# Mutating a minibinder against a sigma factor domain protein

The target is an RNA polymerase sigma factor 70 region 4 type 2 domain-containing protein from Pseudochryseolinea flava, possibly just one domain of it.

Target sequence: MLSIKHSTYLKIISSHSRIICQVIELYANTPEDKIFLYQEIVIQGWNAYSRSTRDHQSKIKLLIYKTCFIAALTYPSSSKKSFTTQLKDMDRSKDHQTAYQILLARLKQMNYINRMLMCLYLDSVAMEDISEIVGISIEAIAARISKGCRHLLSQSSIASTASIDEP

Starting minibinder, 84 residues: MSREREEERAEKEILRRFLQLQLRLMEMLGSSSTSDPDARALLAQQRRDAEALRRDPDITFESVMEQLRPGRDAFRRLRRRRRR

Predicted complex (target, then binder):
């Protein structure tokens, strides 16, 4: 028997697969780590969603992001130092790269906290909500985002990635 | 009675479509190869389990969520062995 809350949750995960996969690609480096992180996000997301008090649609995106962030941070990374190796792999396939793939590669150059801050900022999440998700003061977030933006802008190929909504 | 059966079919279709999405995401996320044969075997088993559940006439929300847990536990054991 499928309750309305169950079917709504499954639709939420399905409709936010872009956000979920984006976070997985930022924080997991091997196929097994990516699948494990996906499983953690779905399991932890249900625990959070089932306890929530009928949040409106505007709060669902924040719940997904917070779930992804907590799962990524509690997930023991087996390749924290392999970021350089991943950059080399992406460079070898740059003929197939989209503006999105280039942005992901640039975000991976940042420490794991700043990756999430930039991901949230570029997805137009309000500073107050970023502060709640990450647990850092708004002032510290602003400074880190400012530095991250300067880093992204120093890359001449990044100009077309301002539209995160693009398929 | 006929309405109840149609609702049950629609509910199970939602569950099967979710598993189909999960399988598609696993293929996309797992497109790069792994060199660890234990990890490769685990990923293959998880794919088989999700495929089998998608065809199960008694599929439930609980079974869809439960199929995620054995993989998670197996990955935790695999990661502990790698740390040694």
């Amino acid at each position: 028997m499928l309750s309305i809350k169950h079917s709504t949750y499954l639709k939420i995960i399905s409709s936010h697969s872009r956000i979920i996969c984006q976070v997985i690609e930022l924080y997991a480096n091997t196929p097994e780590d990516k699948i494990f992180l996906y499983q953690e996000i779905v399991i932890q997301g249900w625990n959070a969603y089932s306890r929530s008090t009928r949040d409106h649609q505007s709060k669902i995106k924040l719940l997904i992001y917070k779930t992804c962030f907590i799962a990524a941070l509690t997930y023991p990374s087996s390749s924290k130092k392999s970021f350089t190796t991943q950059l080399k792999d992406m460079d070898r396939s740059k003929d197939h790269q989209t503006a999105y793939q280039i942005l992901l590669a640039r975000l991976k150059q940042m420490n794991y906290i700043n990756r999430m801050l930039m991901c949230l900022y570029l997805d137009s999440v309000a500073m107050e909500d970023i502060s709640e998700i990450v647990g850092i003061s708004i002032e510290a977030i602003a400074a880190r985002i400012s530095k991250g933006c300067r880093h992204l802008l120093s890359q001449s190929s990044i100009a077309s990635t301002a539209s995160i909504d693009e398929p | 009675m006929s309405r109840e059966r149609e609702e049950e079919r629609a509910e199970k279709e939602i569950l099967r479509r979710f598993l189909q999405l999960q399988l598609r995401l696993m293929e996309m996320l797992g497109s790069s190869s792994t060199s660890d044969p234990d990890a490769r075997a685990l990923l293959a088993q998880q794919r088989r389990d999700a495929e089998a559940l998608r065809r199960d006439p008694d599929i439930t929300f609980e079974s869809v969520m439960e199929q995620l847990r054995p993989g998670r536990d197996a990955f935790r054991r695999l990661r502990r062995r790698r740390r040694r």

The site is mostly helical. Binder helix 1 lies along target L2, L10, I13, C21 and Y38, helix 2 meets target P31, E32, I35 and Q39, and helix 3 runs from target W46 past E40 to Y75.

All complexes here are modeled, so every structure and binding outcome is a prediction rather than a measurement. Each step mutates the template, meaning the best binder so far.

## Step 1: L15F and D36S

Could L15F with D36S weaken the interaction with the target?

Result: Unlikely; the pair is predicted to strengthen it, and this variant becomes the template.

In helix 1, L15 touches target L2, whereas F15 rests against target H6, S7 and L10. Binder E11 and F61 also let go of L2. Loop position 36 makes no lasting contact as either residue. The broader aromatic surface may explain the gain, but neither mutation is tested alone.

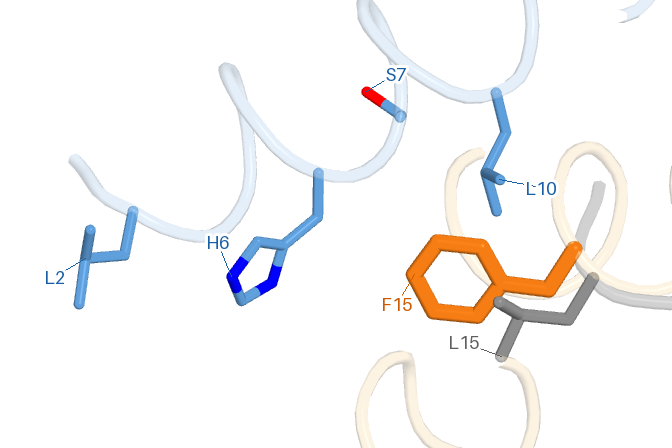
L15F near target L2, H6, S7 and L10, with the old side chain gray, the new one orange and target residues blue. Only one of the repeated predictions is pictured each time, with dashes for its possible hydrogen bonds; the discussion ignores those that don't recur across predictions.

## Step 2: L68I

How does L68I change binding to the target?

Result: It is predicted to erode binding, so the template stays.

L68, in helix 3, nestles against target Q39, V42 and I43. Isoleucine loses V42, and new contacts from binder R69, R72 and F75 do not compensate. Branching nearer the backbone probably fits this hydrophobic patch less well.

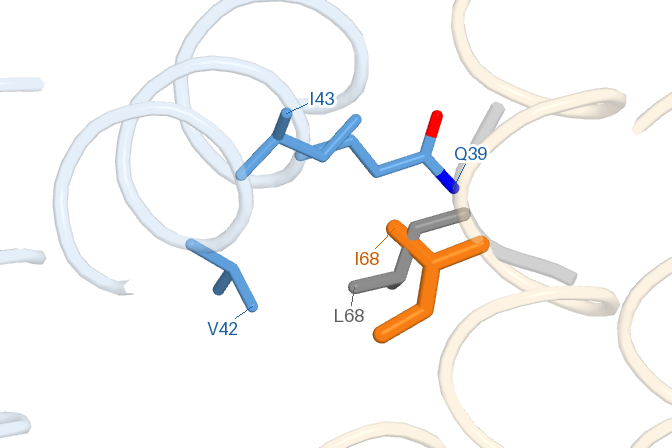
L68I beside target Q39, V42 and I43.

## Step 3: R72E

Is the R72E version a better binder than the template?

Result: No, it is predicted to be far poorer and is dropped.

R72, in helix 3, lies against target E40 and I43. The variant has no reliable modeled placement, so its contacts are unknown. A negative charge beside E40 plausibly causes repulsion.

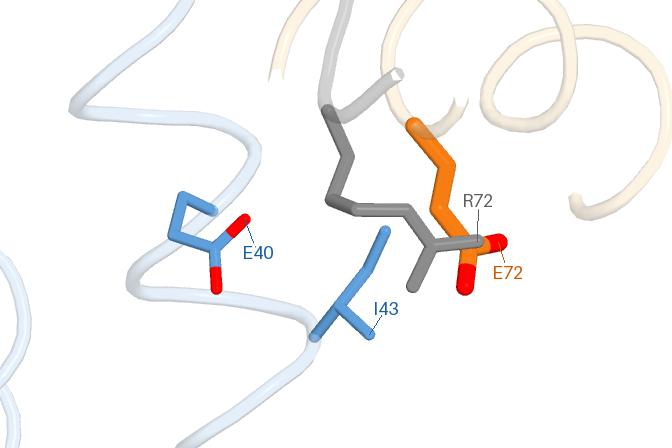
R72E overlaid on the template's pose, with target E40 and I43.

## Step 4: E11K

Could E11K weaken the interaction?

Result: Yes, it likely weakens it greatly, and the template is unchanged.

E11, in helix 1, touches and hydrogen-bonds to target S3. With lysine, the complex cannot be modeled with confidence. Reversing the charge may disturb this end of the interface, though one lost hydrogen bond hardly explains so large a drop.

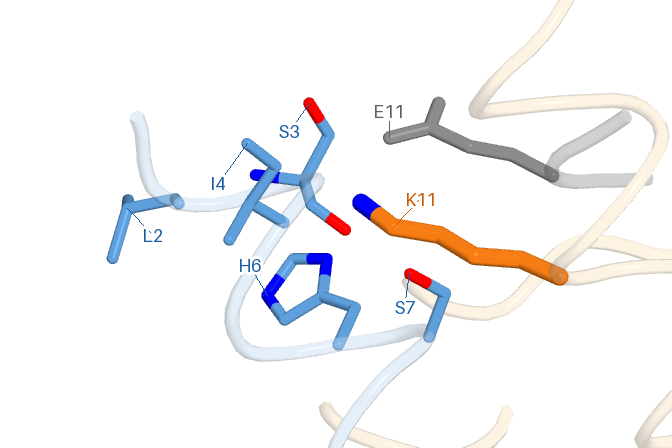
E11K overlaid on the template's pose, near target L2, S3, I4, H6 and S7.

## Step 5: L29F

Explain briefly how L29F changes binding.

Result: It is predicted to boost binding, and this variant is the new template.

At the end of helix 1, L29 touches target K34 and I35. Phenylalanine keeps both and adds target I24, E25 and P31, suggesting that the ring fills space leucine leaves open. Binder Q22 also gains a hydrogen bond to target Q39, while binder E11 loses its packing against target S3.

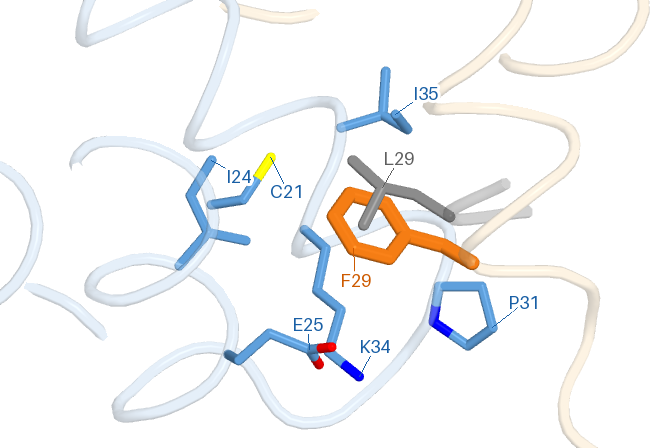
L29F among target C21, I24, E25, P31, K34 and I35.

## Step 6: G30H and E62R

Does the G30H, E62R version bind better than the template?

Result: No, it is predicted to bind far worse and is set aside.

Loop residue G30 only grazes target P31, and E62 in helix 3 only grazes target H6. The variant finds no dependable pose. Such faint contacts do not explain the loss, and neither mutation can be singled out.

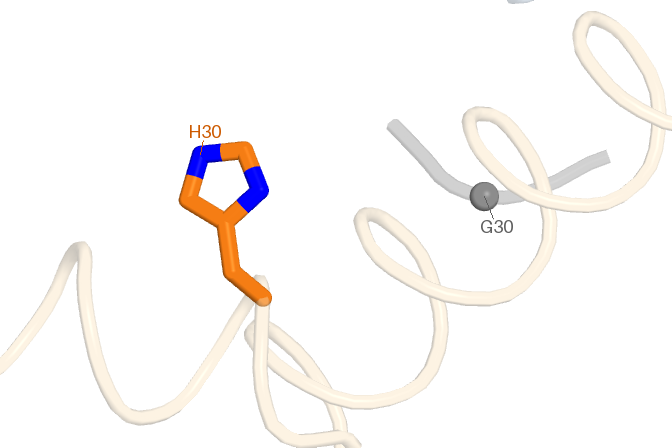
G30H overlaid on the template's pose, with no target residue near enough to draw.

## Step 7: S31D

Could S31D weaken the interaction?

Result: Unlikely; predicted binding stays similar, and the template keeps S31.

This loop serine just brushes target P31. Aspartate brings a like charge near target E32, and binder Q22 loses its hydrogen bond to target Q39. An exposed position at the rim may soften the repulsion.

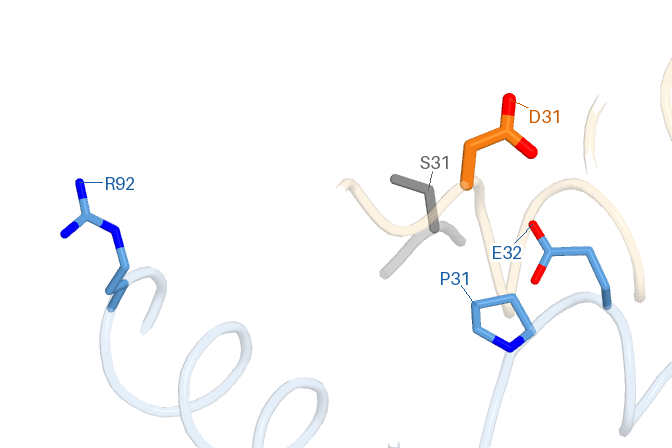
S31D near target P31, E32 and R92.

## Step 8: F18M

What does F18M do to binding?

Result: It is expected to erode binding, so the template stands.

F18, in helix 1, sits among target L10, I13, Y38 and V42. Methionine loses Y38, and the salt bridge from binder R79 to target E40 also disappears. A slender, flexible chain probably fills this pocket less well than a flat ring.

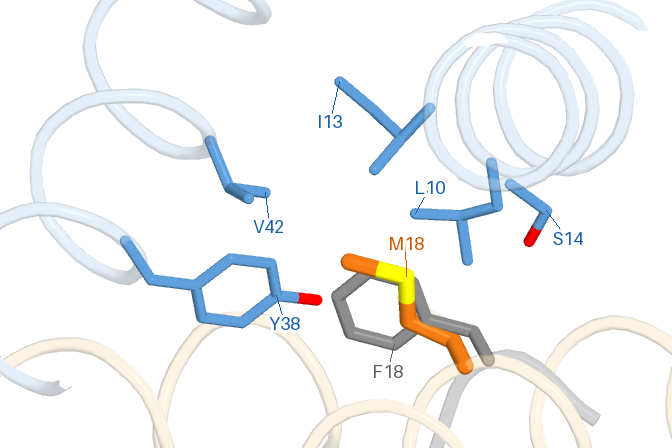
F18M among target L10, I13, S14, Y38 and V42.

## Step 9: S32F and R72D

Is the S32F, R72D version better than the template?

Result: No, its predicted binding is far poorer, and neither mutation is kept.

In the template, loop residue S32 touches target P31, and R72 meets target E40 and I43. The variant's placement is uncertain. Another acid facing E40 echoes R72E, although the bulk of F32 may contribute.

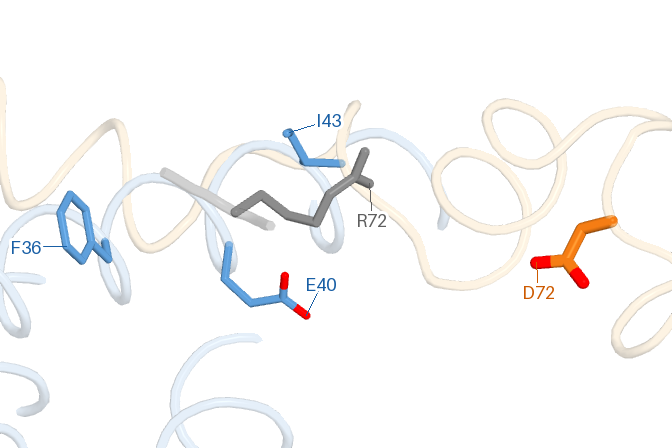
R72D overlaid on the template's pose, with target F36, E40 and I43.

## Step 10: Q22N and F75I

Could Q22N with F75I weaken the interaction?

Result: Yes, the pair likely weakens it greatly, so the template stays.

In helix 1, the shorter N22 still touches target Y38 but hydrogen-bonds to it instead of target Q39. In helix 3, F75 spans target F36, L37, E40 and Y75, while I75 retains only F36. The binder shifts, and its F18 loses target Y38 and V42. Reduced reach at either position could be responsible.

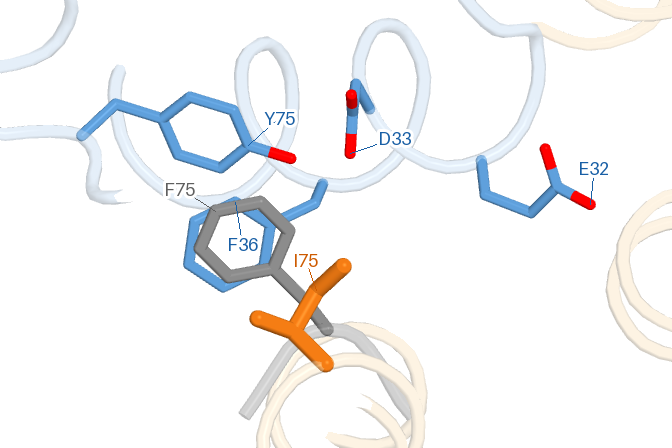
F75I near target E32, D33, F36 and Y75, with the old binder overlaid on the new pose.

## Step 11: L42E and F61L

How do L42E and F61L together change binding?

Result: They are predicted to erode it severely and are discarded.

L42, in helix 2, leans on target F36, and F61, in helix 3, on target H6, L10 and W46. No trustworthy pose emerges for the variant. Placing a charge against F36 and removing the ring beside W46 could each be costly.

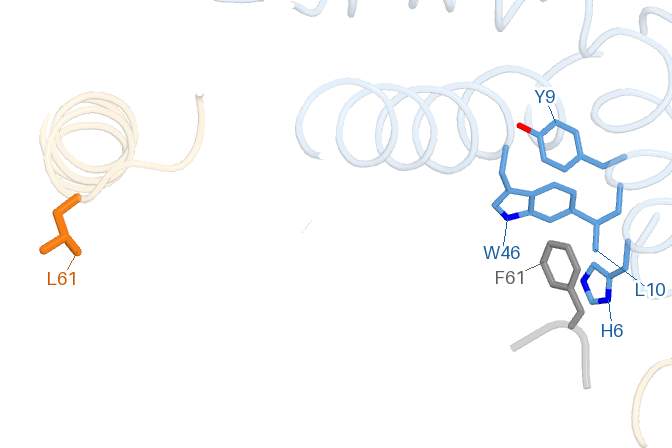
F61L overlaid on the template's pose, with target H6, Y9, L10 and W46.

## Step 12: F61I

Is the F61I version a better binder than the template?

Result: No, it is predicted to be poorer, so F61 remains.

Isoleucine still touches target H6, L10 and W46, but binder M65 loses target I43 and binder Q22 loses its hydrogen bond to target Q39. The unchanged partners at position 61 explain little; an aromatic face may simply fit them more closely.

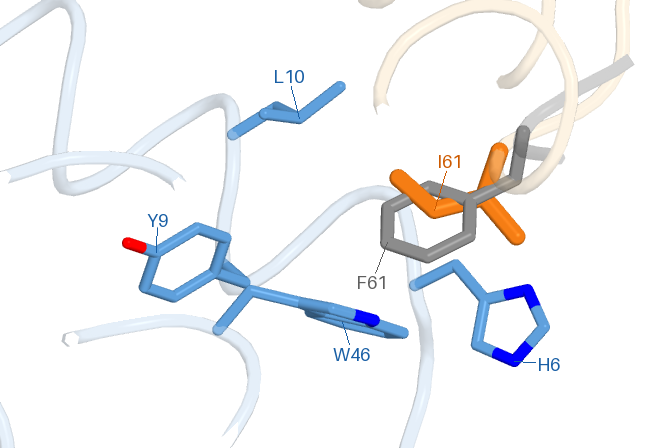
F61I beside target H6, Y9, L10 and W46.

## Step 13: F18H and Q22Y

Could F18H with Q22Y weaken the interaction?

Result: Yes, the pair likely weakens it, and the template is retained.

H18 keeps target L10 and I13, loses V42, and trades packing against Y38 for a hydrogen bond. Y22 preserves glutamine's contacts with target Y38 and Q39. A polar ring in a hydrophobic pocket is a plausible cause, though the mutations are not separated.

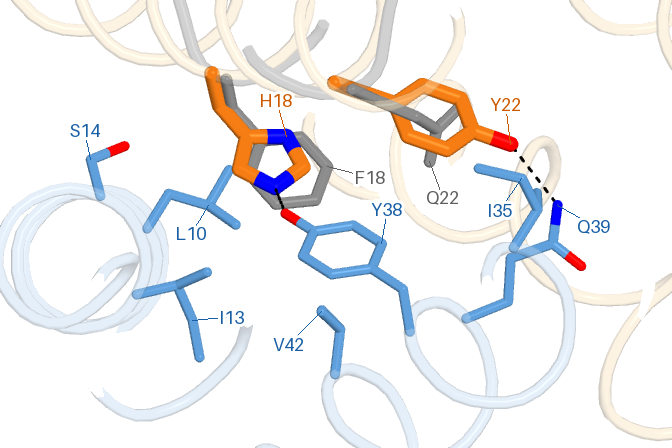
F18H and Q22Y with target L10, I13, S14, I35, Y38, Q39 and V42.

## Step 14: F18I

Explain briefly how F18I changes binding.

Result: It is predicted to erode binding sharply, so F18 stays.

I18 touches target L10 and I13 but no longer fills the space against Y38 and V42, despite a backbone hydrogen bond to Y38. Like methionine and histidine, it covers only part of the pocket, probably because it lacks phenylalanine's size and shape.

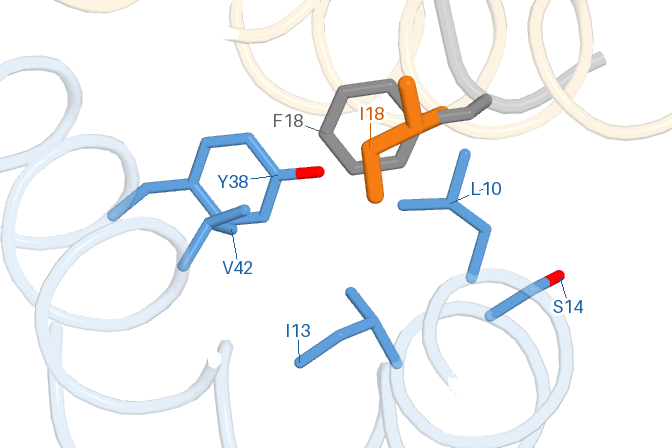
F18I among target L10, I13, S14, Y38 and V42.

## Step 15: G30A

Does the G30A version bind better than the template?

Result: No, it is expected to bind worse and is not carried forward.

Both residues merely skim target P31, but binder F29 loses target E25 and binder F75 loses target L37. Since G30H also appears in a poorer variant, the loop may need backbone angles that glycine adopts most easily.

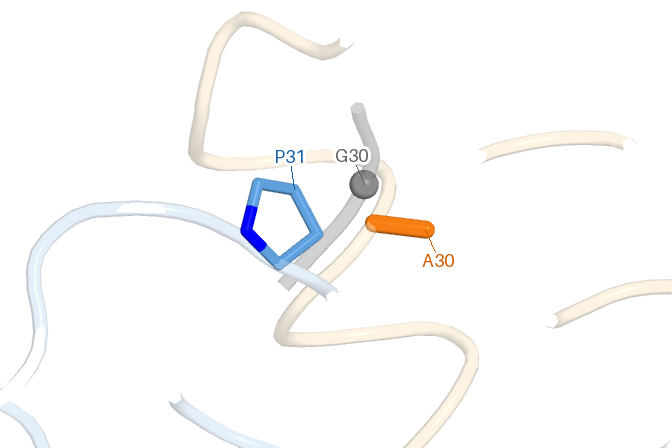
G30A beside target P31.

## Step 16: L68V and R82L

Could L68V with R82L weaken the interaction?

Result: Yes, a large weakening is predicted, and the template holds.

V68 loses target V42, just as I68 does. At the end of helix 3, R82 hydrogen-bonds to the backbone of target Y75 and touches target P76; leucine does neither and only brushes target E32. The binder shifts, perhaps through both losses together.

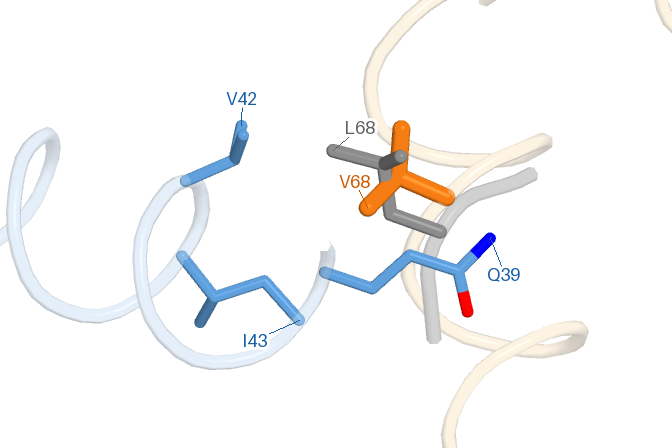
L68V beside target Q39, V42 and I43.

## Step 17: L42M

What does L42M do to binding?

Result: It is predicted to erode binding, so L42 is kept.

Methionine still touches target F36, so the local contact does not explain the decline. Elsewhere, binder Q22, F29 and R72 lose contacts with target Q39, P31 and E40, respectively, which may reflect a subtle change in fit.

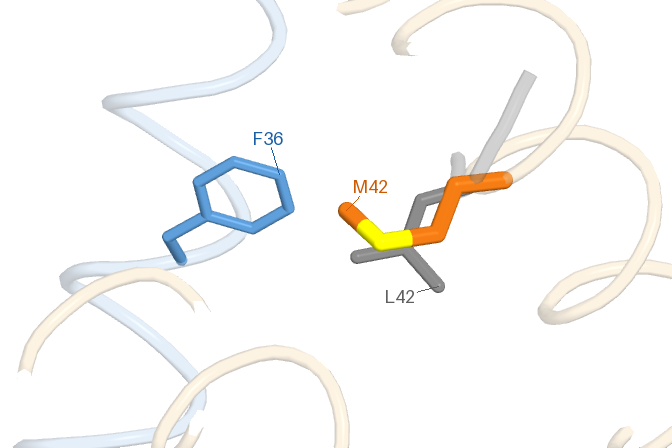
L42M beside target F36.

## Step 18: F18W and F75P

Is the F18W, F75P version better than the template?

Result: No, it is predicted to be far poorer and is dropped.

The variant cannot be placed reliably. Tryptophan may overfill the pocket formed by target L10, I13, Y38 and V42. Proline removes the ring beside target F36 and Y75 and may kink helix 3. Either could account for the result.

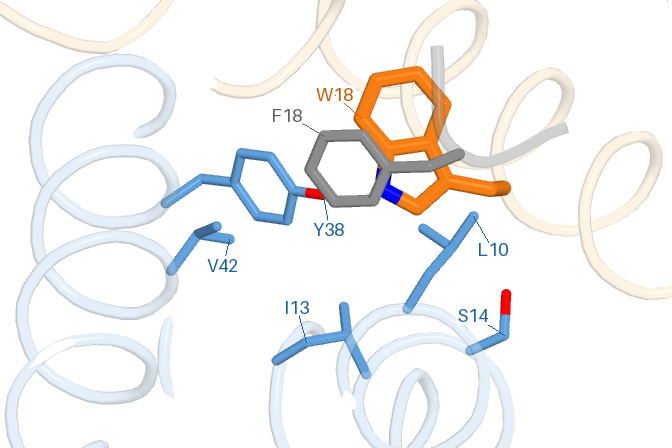
F18W among target L10, I13, S14, Y38 and V42.

## The final design

The best design is the template from step 5, carrying L15F, L29F and D36S. It is predicted to bind far better than the starting design, with a confidently modeled interface.

Final sequence: MSREREEERAEKEIFRRFLQLQLRLMEMFGSSSTSSPDARALLAQQRRDAEALRRDPDITFESVMEQLRPGRDAFRRLRRRRRR

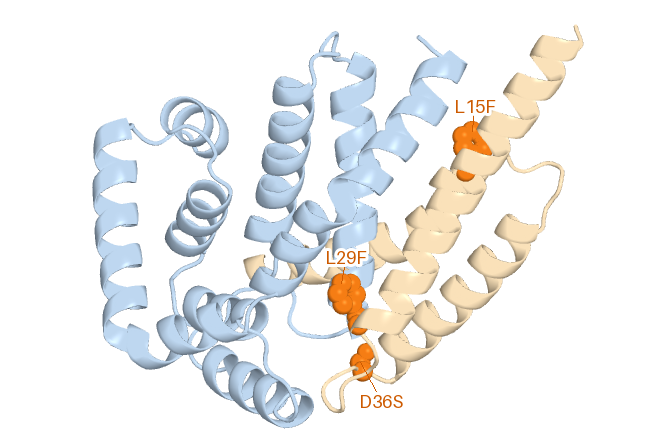
The whole final complex, with the target pale blue, the binder pale orange and side chains that differ from the start as orange spheres.

## What this target wants from a binder

The predictions favor phenylalanines along binder helix 1: F18 in the pocket of target L10, I13, Y38 and V42, and F29 between target I24, P31 and I35. F15 beside target H6 and L10 also looks useful, although it arrives together with D36S.

On helix 3, they favor F61 against target W46, L68 reaching target V42, and R72 beside the acidic target E40. Elsewhere they support keeping E11, G30 and L42. Binder Q22, F75 and R82 also contribute modeled contacts, but are changed only in pairs, so their individual importance is less certain.

The predictions disfavor an acid at binder position 72, lysine at 11, isoleucine or valine at 68, and smaller side chains at 18 and 61. At this site, being hydrophobic does not seem to be enough: shape and reach appear to matter too.